# Fitting a nanobody to a DmmA-like protein

How can a binder grip a surface that combines small hydrophobic side chains with charged ones? The target, a dimethylamine monooxygenase subunit DmmA-like C-terminal domain-containing protein from Actinomycetota, presents an alanine-rich helix beside a leucine-bearing strand. A binder has to cover these nonpolar patches while accommodating nearby glutamate and arginine, which are costly to bury without polar partners.

The target sequence: MTMVDAAPATPAPDGRLGEQPGEKPVEQPLGLPVWPAEPEPVDPRATGYLVAVCGADPRAEAVGAYWSAAATRVAPTRLLALPDGPVGAGRDLLVRALGELRTGARVMVAGGRHDVLVALAVCRAQGACPEELRSFAVDAHDGPVPLPVFCAHCRAVHAMTAEPGGTTTCPGCARELDVHPHHSAALGAFLASDARARELA

The starting nanobody, 119 residues long: QLQLVESGGGLVQPGGSLRLSCEASGFTGSTLAMYWYRQAPGKQRELVAFITKSGYTGYADSVKGRFTISRDNAKNTVYLQMNSLRPEDTAIYYCVTFLYPGNDGDLYWGKGTPVTVSS

Predicted structure:
Amino acid sequence: MTMVDAAPATPAPDGRLGEQPGEKPVEQPLGLPVWPAEPEPVDPRATGYLVAVCGADPRAEAVGAYWSAAATRVAPTRLLALPDGPVGAGRDLLVRALGELRTGARVMVAGGRHDVLVALAVCRAQGACPEELRSFAVDAHDGPVPLPVFCAHCRAVHAMTAEPGGTTTCPGCARELDVHPHHSAALGAFLASDARARELA
Amino acid sequence: QLQLVESGGGLVQPGGSLRLSCEASGFTGSTLAMYWYRQAPGKQRELVAFITKSGYTGYADSVKGRFTISRDNAKNTVYLQMNSLRPEDTAIYYCVTFLYPGNDGDLYWGKGTPVTVSS
């Protein structure tokens, strides 16, 4: 790790302390992402690194700077900034960067929850396995933020401000949706249903 | 092409001060962060400080409280104010950044500016 005194902009301690004996199973709803309180350290066994900073949140910039400084001491490191997130042109840039990686590389993604989930889905679609991926969501405790939500009527994933278990309005069709506490890796999104379906029972 | 030009190094007595500058030119995008690294004779390069575009900073333990990093985005310049200098701060100081979106490798180093702290 670096000798840098300053923590990332998200002043979280190192999550490597997972050495705690017998960490108890946490009872969690099926399919929910787990958001660590602090960024994981870089994997010192990597042969290269891609650090992706998604969005414009200064806290994600700080995490990316921290990871990049640590990673550079270990192996060739590439920083990819996606200020508009990993969608559209940003997705294409991420796919290209992933295609340039060699065996043994690690990918580290910092951003808001929406962008992290979308970027991780892109990485998985490009063949990354869980051991190759690390992520940090800087807005995990900010309350409702944009999340990737699948609207069955639009048959599309949209960014929608919600918490799992809450409601939101689809930007594509204006329907009120119940956002389920179930994230689908296949869709890269939380599942949702029309809120008025509860009334038809 | 991106160029990183360091200046402000020199010979100074222990307890003295120096201000290093790094001017970036030939870059049409932006950088996420600017870094100062140093390399003492016979030692590996080590991180000294960094500053992000938004102004977050980080420092090595060995310089905390003595060094201050700052940037002037309008001039594309990063500064390292070094106070209370000690002989162990003797090194070549490098300005470093990442070019993005990635092309030709992501890490760029300046040529370095030497700093000697000696009585």

Residues are numbered sequentially along each chain, with no antibody numbering scheme. All structures and binding outcomes here are computational predictions, not measurements. Each variant is made from, and compared with, the best design so far, called the parent sequence.

1. With Phe50 to Trp and Thr52 to Lys in CDR2, is the variant predicted to bind worse? Yes, far worse. In the parent sequence, Phe50 rests on target Ala65 and Thr52 on target Glu61, both in the helix. The variant cannot be placed reliably on the target. The larger side chains may crowd the helix, though their effects cannot be separated. Neither edit is kept.

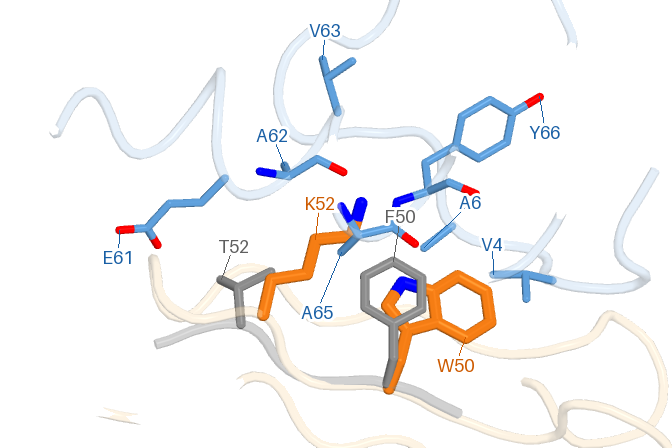
Phe50 to Trp and Thr52 to Lys overlaid on the parent's pose near target Glu61 and Ala65, with old side chains gray, new ones orange and target residues blue. Here and below, any dashes link polar atoms that lie close in one sampled model; the text goes by what most predictions agree on, which may be fewer bonds.

2. Following Phe50 to Arg and Lys53 to Asp in CDR2, how does predicted binding compare? It is far worse, and no dependable complex emerges. Arginine would bring a charge to the nonpolar contact with target Ala65, while aspartate would put an acid where Lys53 lies against target Glu61. Either mismatch could be responsible, and both edits are dropped.

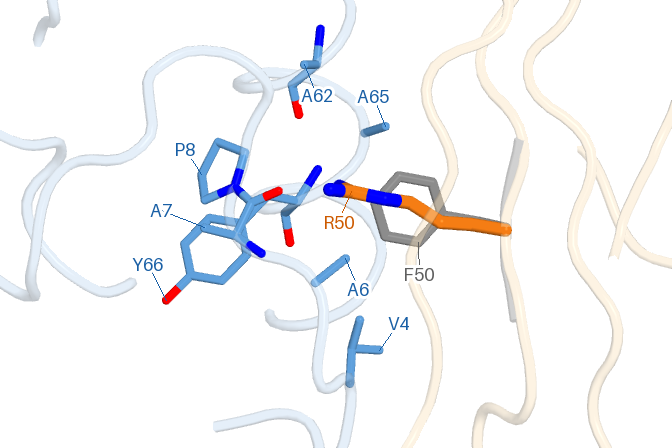
Phe50 to Arg overlaid on the parent's pose near target Ala62, Ala65 and Tyr66.

3. Consider Phe50 to Leu in CDR2 and Asp104 to Leu in CDR3. Do they raise, lower or preserve predicted binding? They raise it greatly. Binder Leu50 keeps the contact with target Ala65 and also reaches Tyr66. Asp104 has no steady partner, whereas Leu104 lies against Arg78 and Leu80 of the target strand. Better nonpolar packing at either site could explain the gain. Both edits enter the parent sequence.

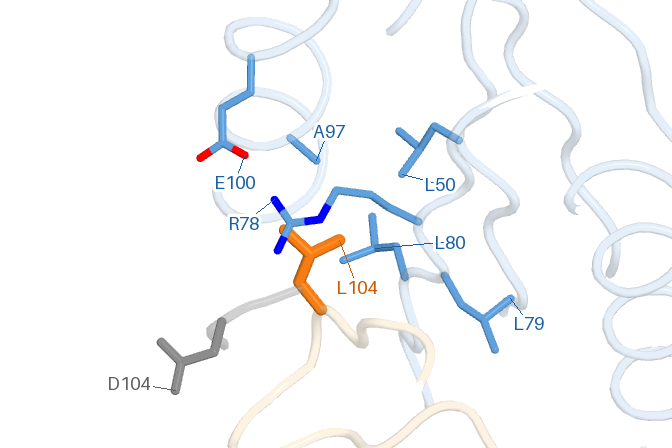
Asp104 to Leu near target Arg78 and Leu80, with the old binder overlaid on the new pose.

4. Is a variant with Gly29 to Leu in CDR1 and Leu107 to Pro in CDR3 expected to bind worse? No, better. Position 29 has no stable target contact before or after. Leu107 sits against target Thr72, while proline only grazes Thr77. Binder Leu32 also leaves target Glu61 and Leu79, and binder Tyr35 loses its hydrogen bond to the target's Ala65 backbone. These contacts do not explain the gain, although proline might steady the loop. Both edits are carried forward.

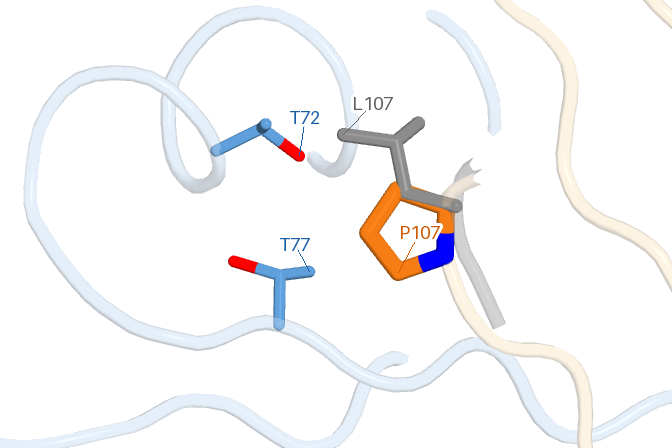
Leu107 to Pro beside target Thr72 and Thr77.

5. After Ser54 to Lys and Tyr59 to Gln in CDR2, how does the binder compare with the parent sequence? It is predicted to bind far worse, with no trustworthy placement. Ser54 fits against target Pro58 and hydrogen-bonds to Glu61, whereas Tyr59 merely brushes target Val4. Lysine may be too long for the serine's niche despite its complementary charge. The parent sequence stands.

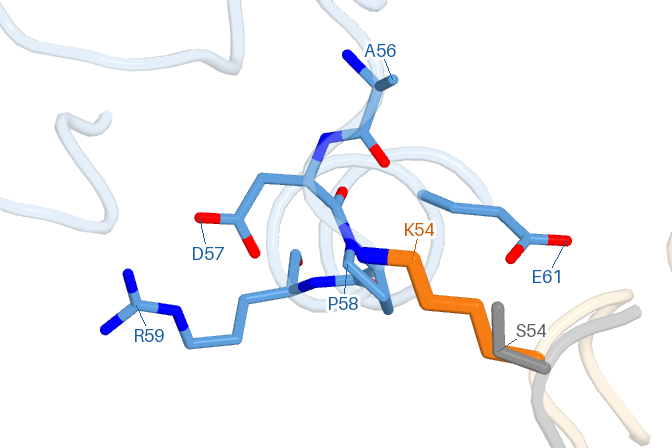
Ser54 to Lys overlaid on the parent's pose near target Pro58 and Glu61.

6. Take Asn103 to Ile and Leu104 to Met in CDR3. Does modelled binding rise, fall or hold? It holds. Asn103 hydrogen-bonds to the target's Ala81 backbone and touches Leu93; isoleucine gives up those bonds but lies against target Leu93, Arg96 and Ala97. Methionine retains leucine's contacts with target Arg78, Leu80 and Ala97, adding target Leu50 and Glu100. Wider packing may offset the lost hydrogen bonds. Neither edit is adopted.

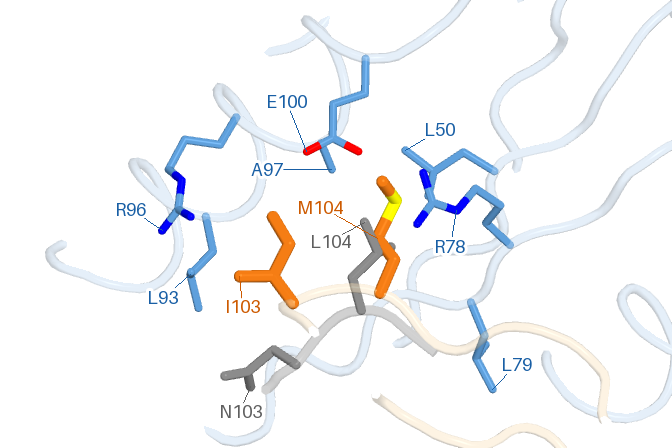
Asn103 to Ile and Leu104 to Met among target Arg78, Leu93, Ala97 and Glu100.

7. Is Tyr35 to Ile in CDR1 predicted to weaken binding? No, it leaves binding about equal. Tyrosine covers target Ala65 and Ala69, and isoleucine keeps only Ala69. Elsewhere, binder Arg45 gains a backbone hydrogen bond to target Arg73, and binder Pro107 settles on target Thr72. The aromatic ring seems dispensable, perhaps because these contacts compensate. The parent sequence retains Tyr35.

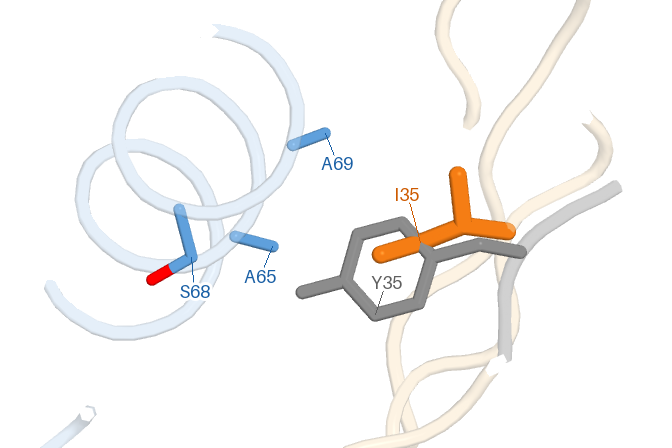
Tyr35 to Ile facing target Ala65, Ser68 and Ala69.

8. Following Ser54 to Asn in CDR2 and Gly105 to Glu in CDR3, how does computed binding compare? It is far worse, and the binder's position becomes uncertain. Asparagine may not reproduce serine's fit at target Pro58 and Glu61. Gly105 forms a backbone-to-backbone hydrogen bond with target Leu79, a close approach that an added side chain could disturb. Both edits are discarded.

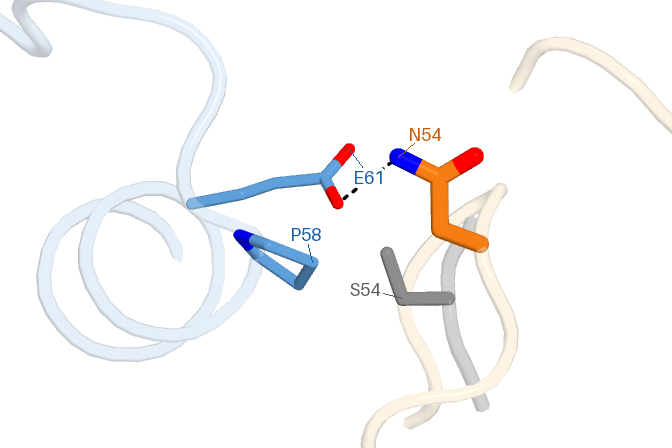
Ser54 to Asn beside target Pro58 and Glu61.

9. Consider Lys53 to Ser and Ser54 to Ala in CDR2. Do they raise, lower or preserve expected binding? They lower it sharply, leaving no reliable bound arrangement. Both original residues engage target Glu61. The edits remove a positive charge near that acid and a hydroxyl that bonds to it, suggesting that small size alone is not enough here. Neither is kept.

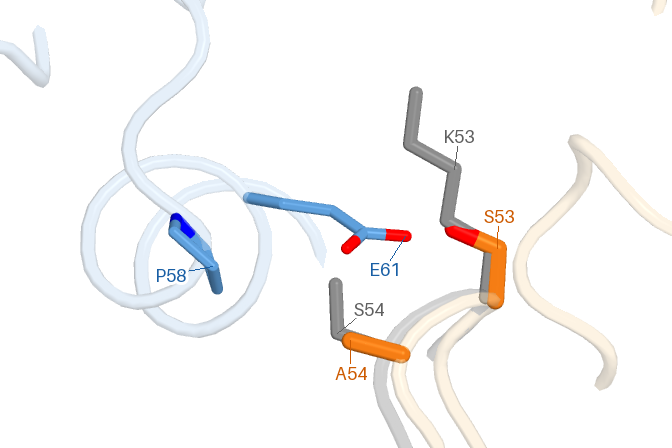
Lys53 to Ser and Ser54 to Ala overlaid on the parent's pose at target Pro58 and Glu61.

10. With Ser54 to Asp in CDR2 and Leu104 to Ala in CDR3, is binding predicted to suffer? Yes, severely, and no convincing complex is found. Aspartate could repel target Glu61, the serine's hydrogen-bond partner. Alanine is probably too short to replace leucine against target Arg78, Leu80 and Ala97. Either could cause the loss, and the parent sequence is unchanged.

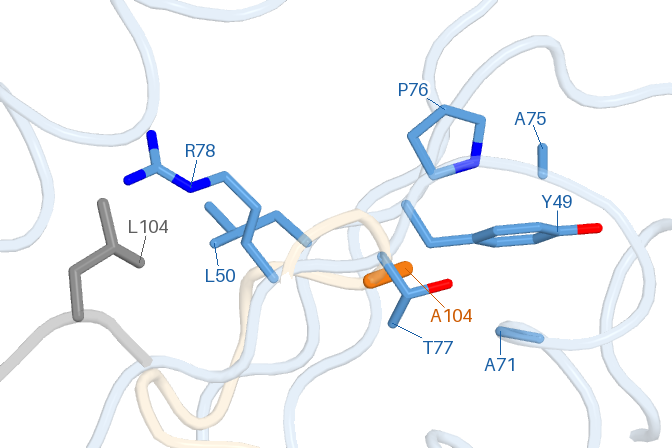
Leu104 to Ala overlaid on the parent's pose near target Leu50, Thr77 and Arg78.

11. After Tyr35 to Gln in CDR1 and Gly58 to Asp in CDR2, how does the binder fare? Its predicted binding is far worse. Glutamine only skims target Ala65, Ser68 and Ala69, where tyrosine rests on the alanines. Position 58 loses a faint contact with target Val4, and binder Leu104 leaves target Ala97. Since isoleucine is tolerated at 35, a polar amide may suit this patch poorly, but the new aspartate could also be responsible. Both edits are dropped.

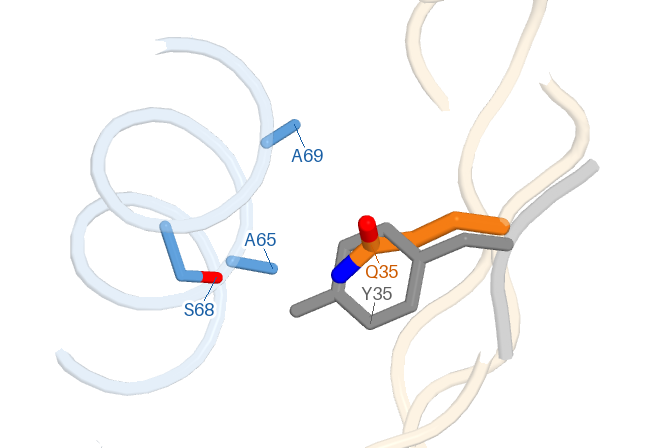
Tyr35 to Gln facing target Ala65, Ser68 and Ala69.

12. Take Pro101 to Ser in CDR3. Does modelled binding rise, fall or hold? It rises. Neither residue has a steady target partner, and binder Leu104 loses its contact with target Ala97, so the contacts do not account for the gain. Freeing the backbone from proline's ring may let the loop sit more comfortably. Ser101 joins the parent sequence.

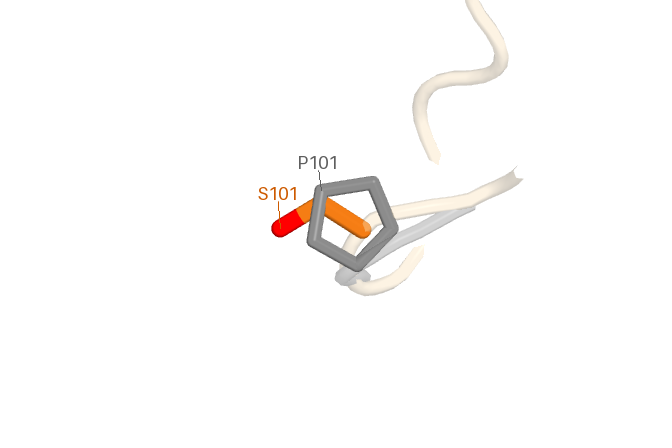
Pro101 to Ser, with no target residue near enough to be drawn.

13. Are Thr57 to Val and Tyr59 to Trp in CDR2 expected to weaken binding? No, it stays about the same. Thr57 brushes target Met3 and Val4, and valine only Val4. Tyr59 grazes target Met1 and Thr2, and tryptophan only Met1. Such glancing contacts with the target's N-terminus probably contribute little. Neither edit is carried forward.

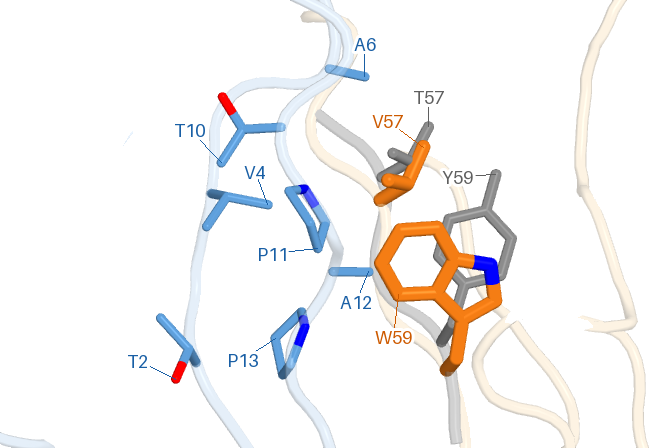
Thr57 to Val and Tyr59 to Trp near target Thr2, Val4 and Ala6.

14. Following Gly55 to Leu in CDR2 and Asn103 to Gly in CDR3, how does predicted binding compare? It is comparable. Position 55 has no lasting target contact in either form. Gly103 loses asparagine's side-chain contacts with target Ala81 and Leu93 but keeps the main-chain hydrogen bond to Ala81, which may be what matters more. Binder Tyr37 also loses its packing against target Ala69. The parent sequence stays.

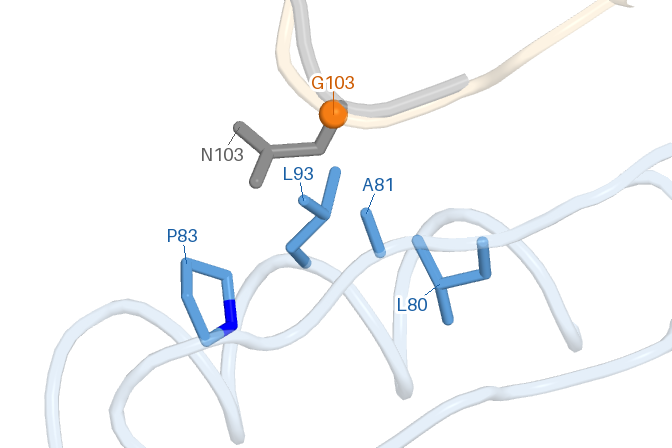
Asn103 to Gly near target Leu80, Ala81, Pro83 and Leu93.

15. Consider Thr52 to Arg in CDR2. Does it raise, lower or preserve predicted binding? It lowers it greatly, and the binder has no well-defined position. Threonine nestles against target Glu61 and Ala62. Arginine could in principle pair with the glutamate, but probably lacks room, which also fits the result of the variant containing Lys52. Thr52 is retained.

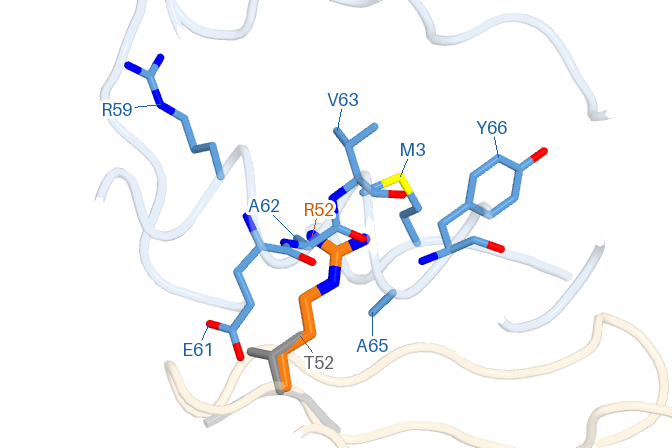
Thr52 to Arg overlaid on the parent's pose near target Glu61, Ala62 and Ala65.

The best design overall is variant 12, which is predicted to bind far better than the start. It carries Gly29 to Leu, Phe50 to Leu, Pro101 to Ser, Asp104 to Leu and Leu107 to Pro.

Its sequence: QLQLVESGGGLVQPGGSLRLSCEASGFTLSTLAMYWYRQAPGKQRELVALITKSGYTGYADSVKGRFTISRDNAKNTVYLQMNSLRPEDTAIYYCVTFLYSGNLGDPYWGKGTPVTVSS

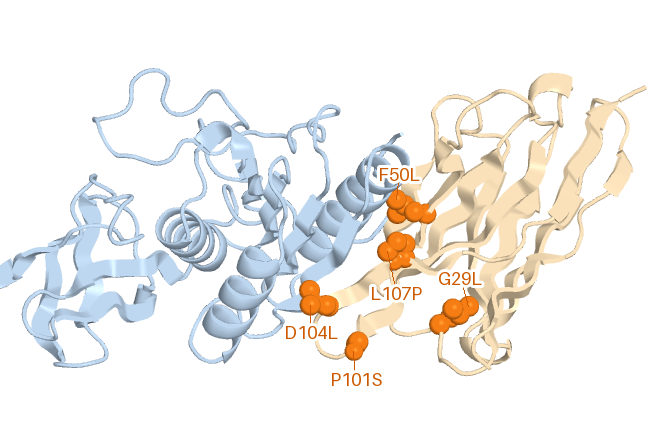
The final complex, with the target pale blue, the binder pale orange and side chains that differ from the start as orange spheres.

Along the target helix, the predictions favor nonpolar cover for Ala65 and Ala69, supplied by binder Tyr35, Tyr37, Leu47 and Leu50, with isoleucine also acceptable at 35. Around target Pro58, Glu61 and Ala62, they favor the binder's compact Thr52, positive Lys53, hydrogen-bonding Ser54 and aromatic Tyr56. Every variant replacing Ser54 fares far worse, although each carries another edit too.

Along the target strand, they favor aromatic packing from binder Phe98 and Tyr100, a sizeable hydrophobic side chain such as leucine or methionine at 104, and a salt bridge from binder Asp106 to target Arg78. The aromatics and the aspartate are supported by modelled contacts alone. Binder positions 103 and 105 pair their backbones with target Ala81 and Leu79, and 103 accepts varied side chains. Serine is preferred to proline at binder position 101.

The predictions argue against arginine at binder position 52. Less certainly, because the edits come in pairs, they also disfavor very bulky or charged residues at 50, acids facing target Glu61, a polar amide at 35, alanine at 104 and glutamate in place of Gly105.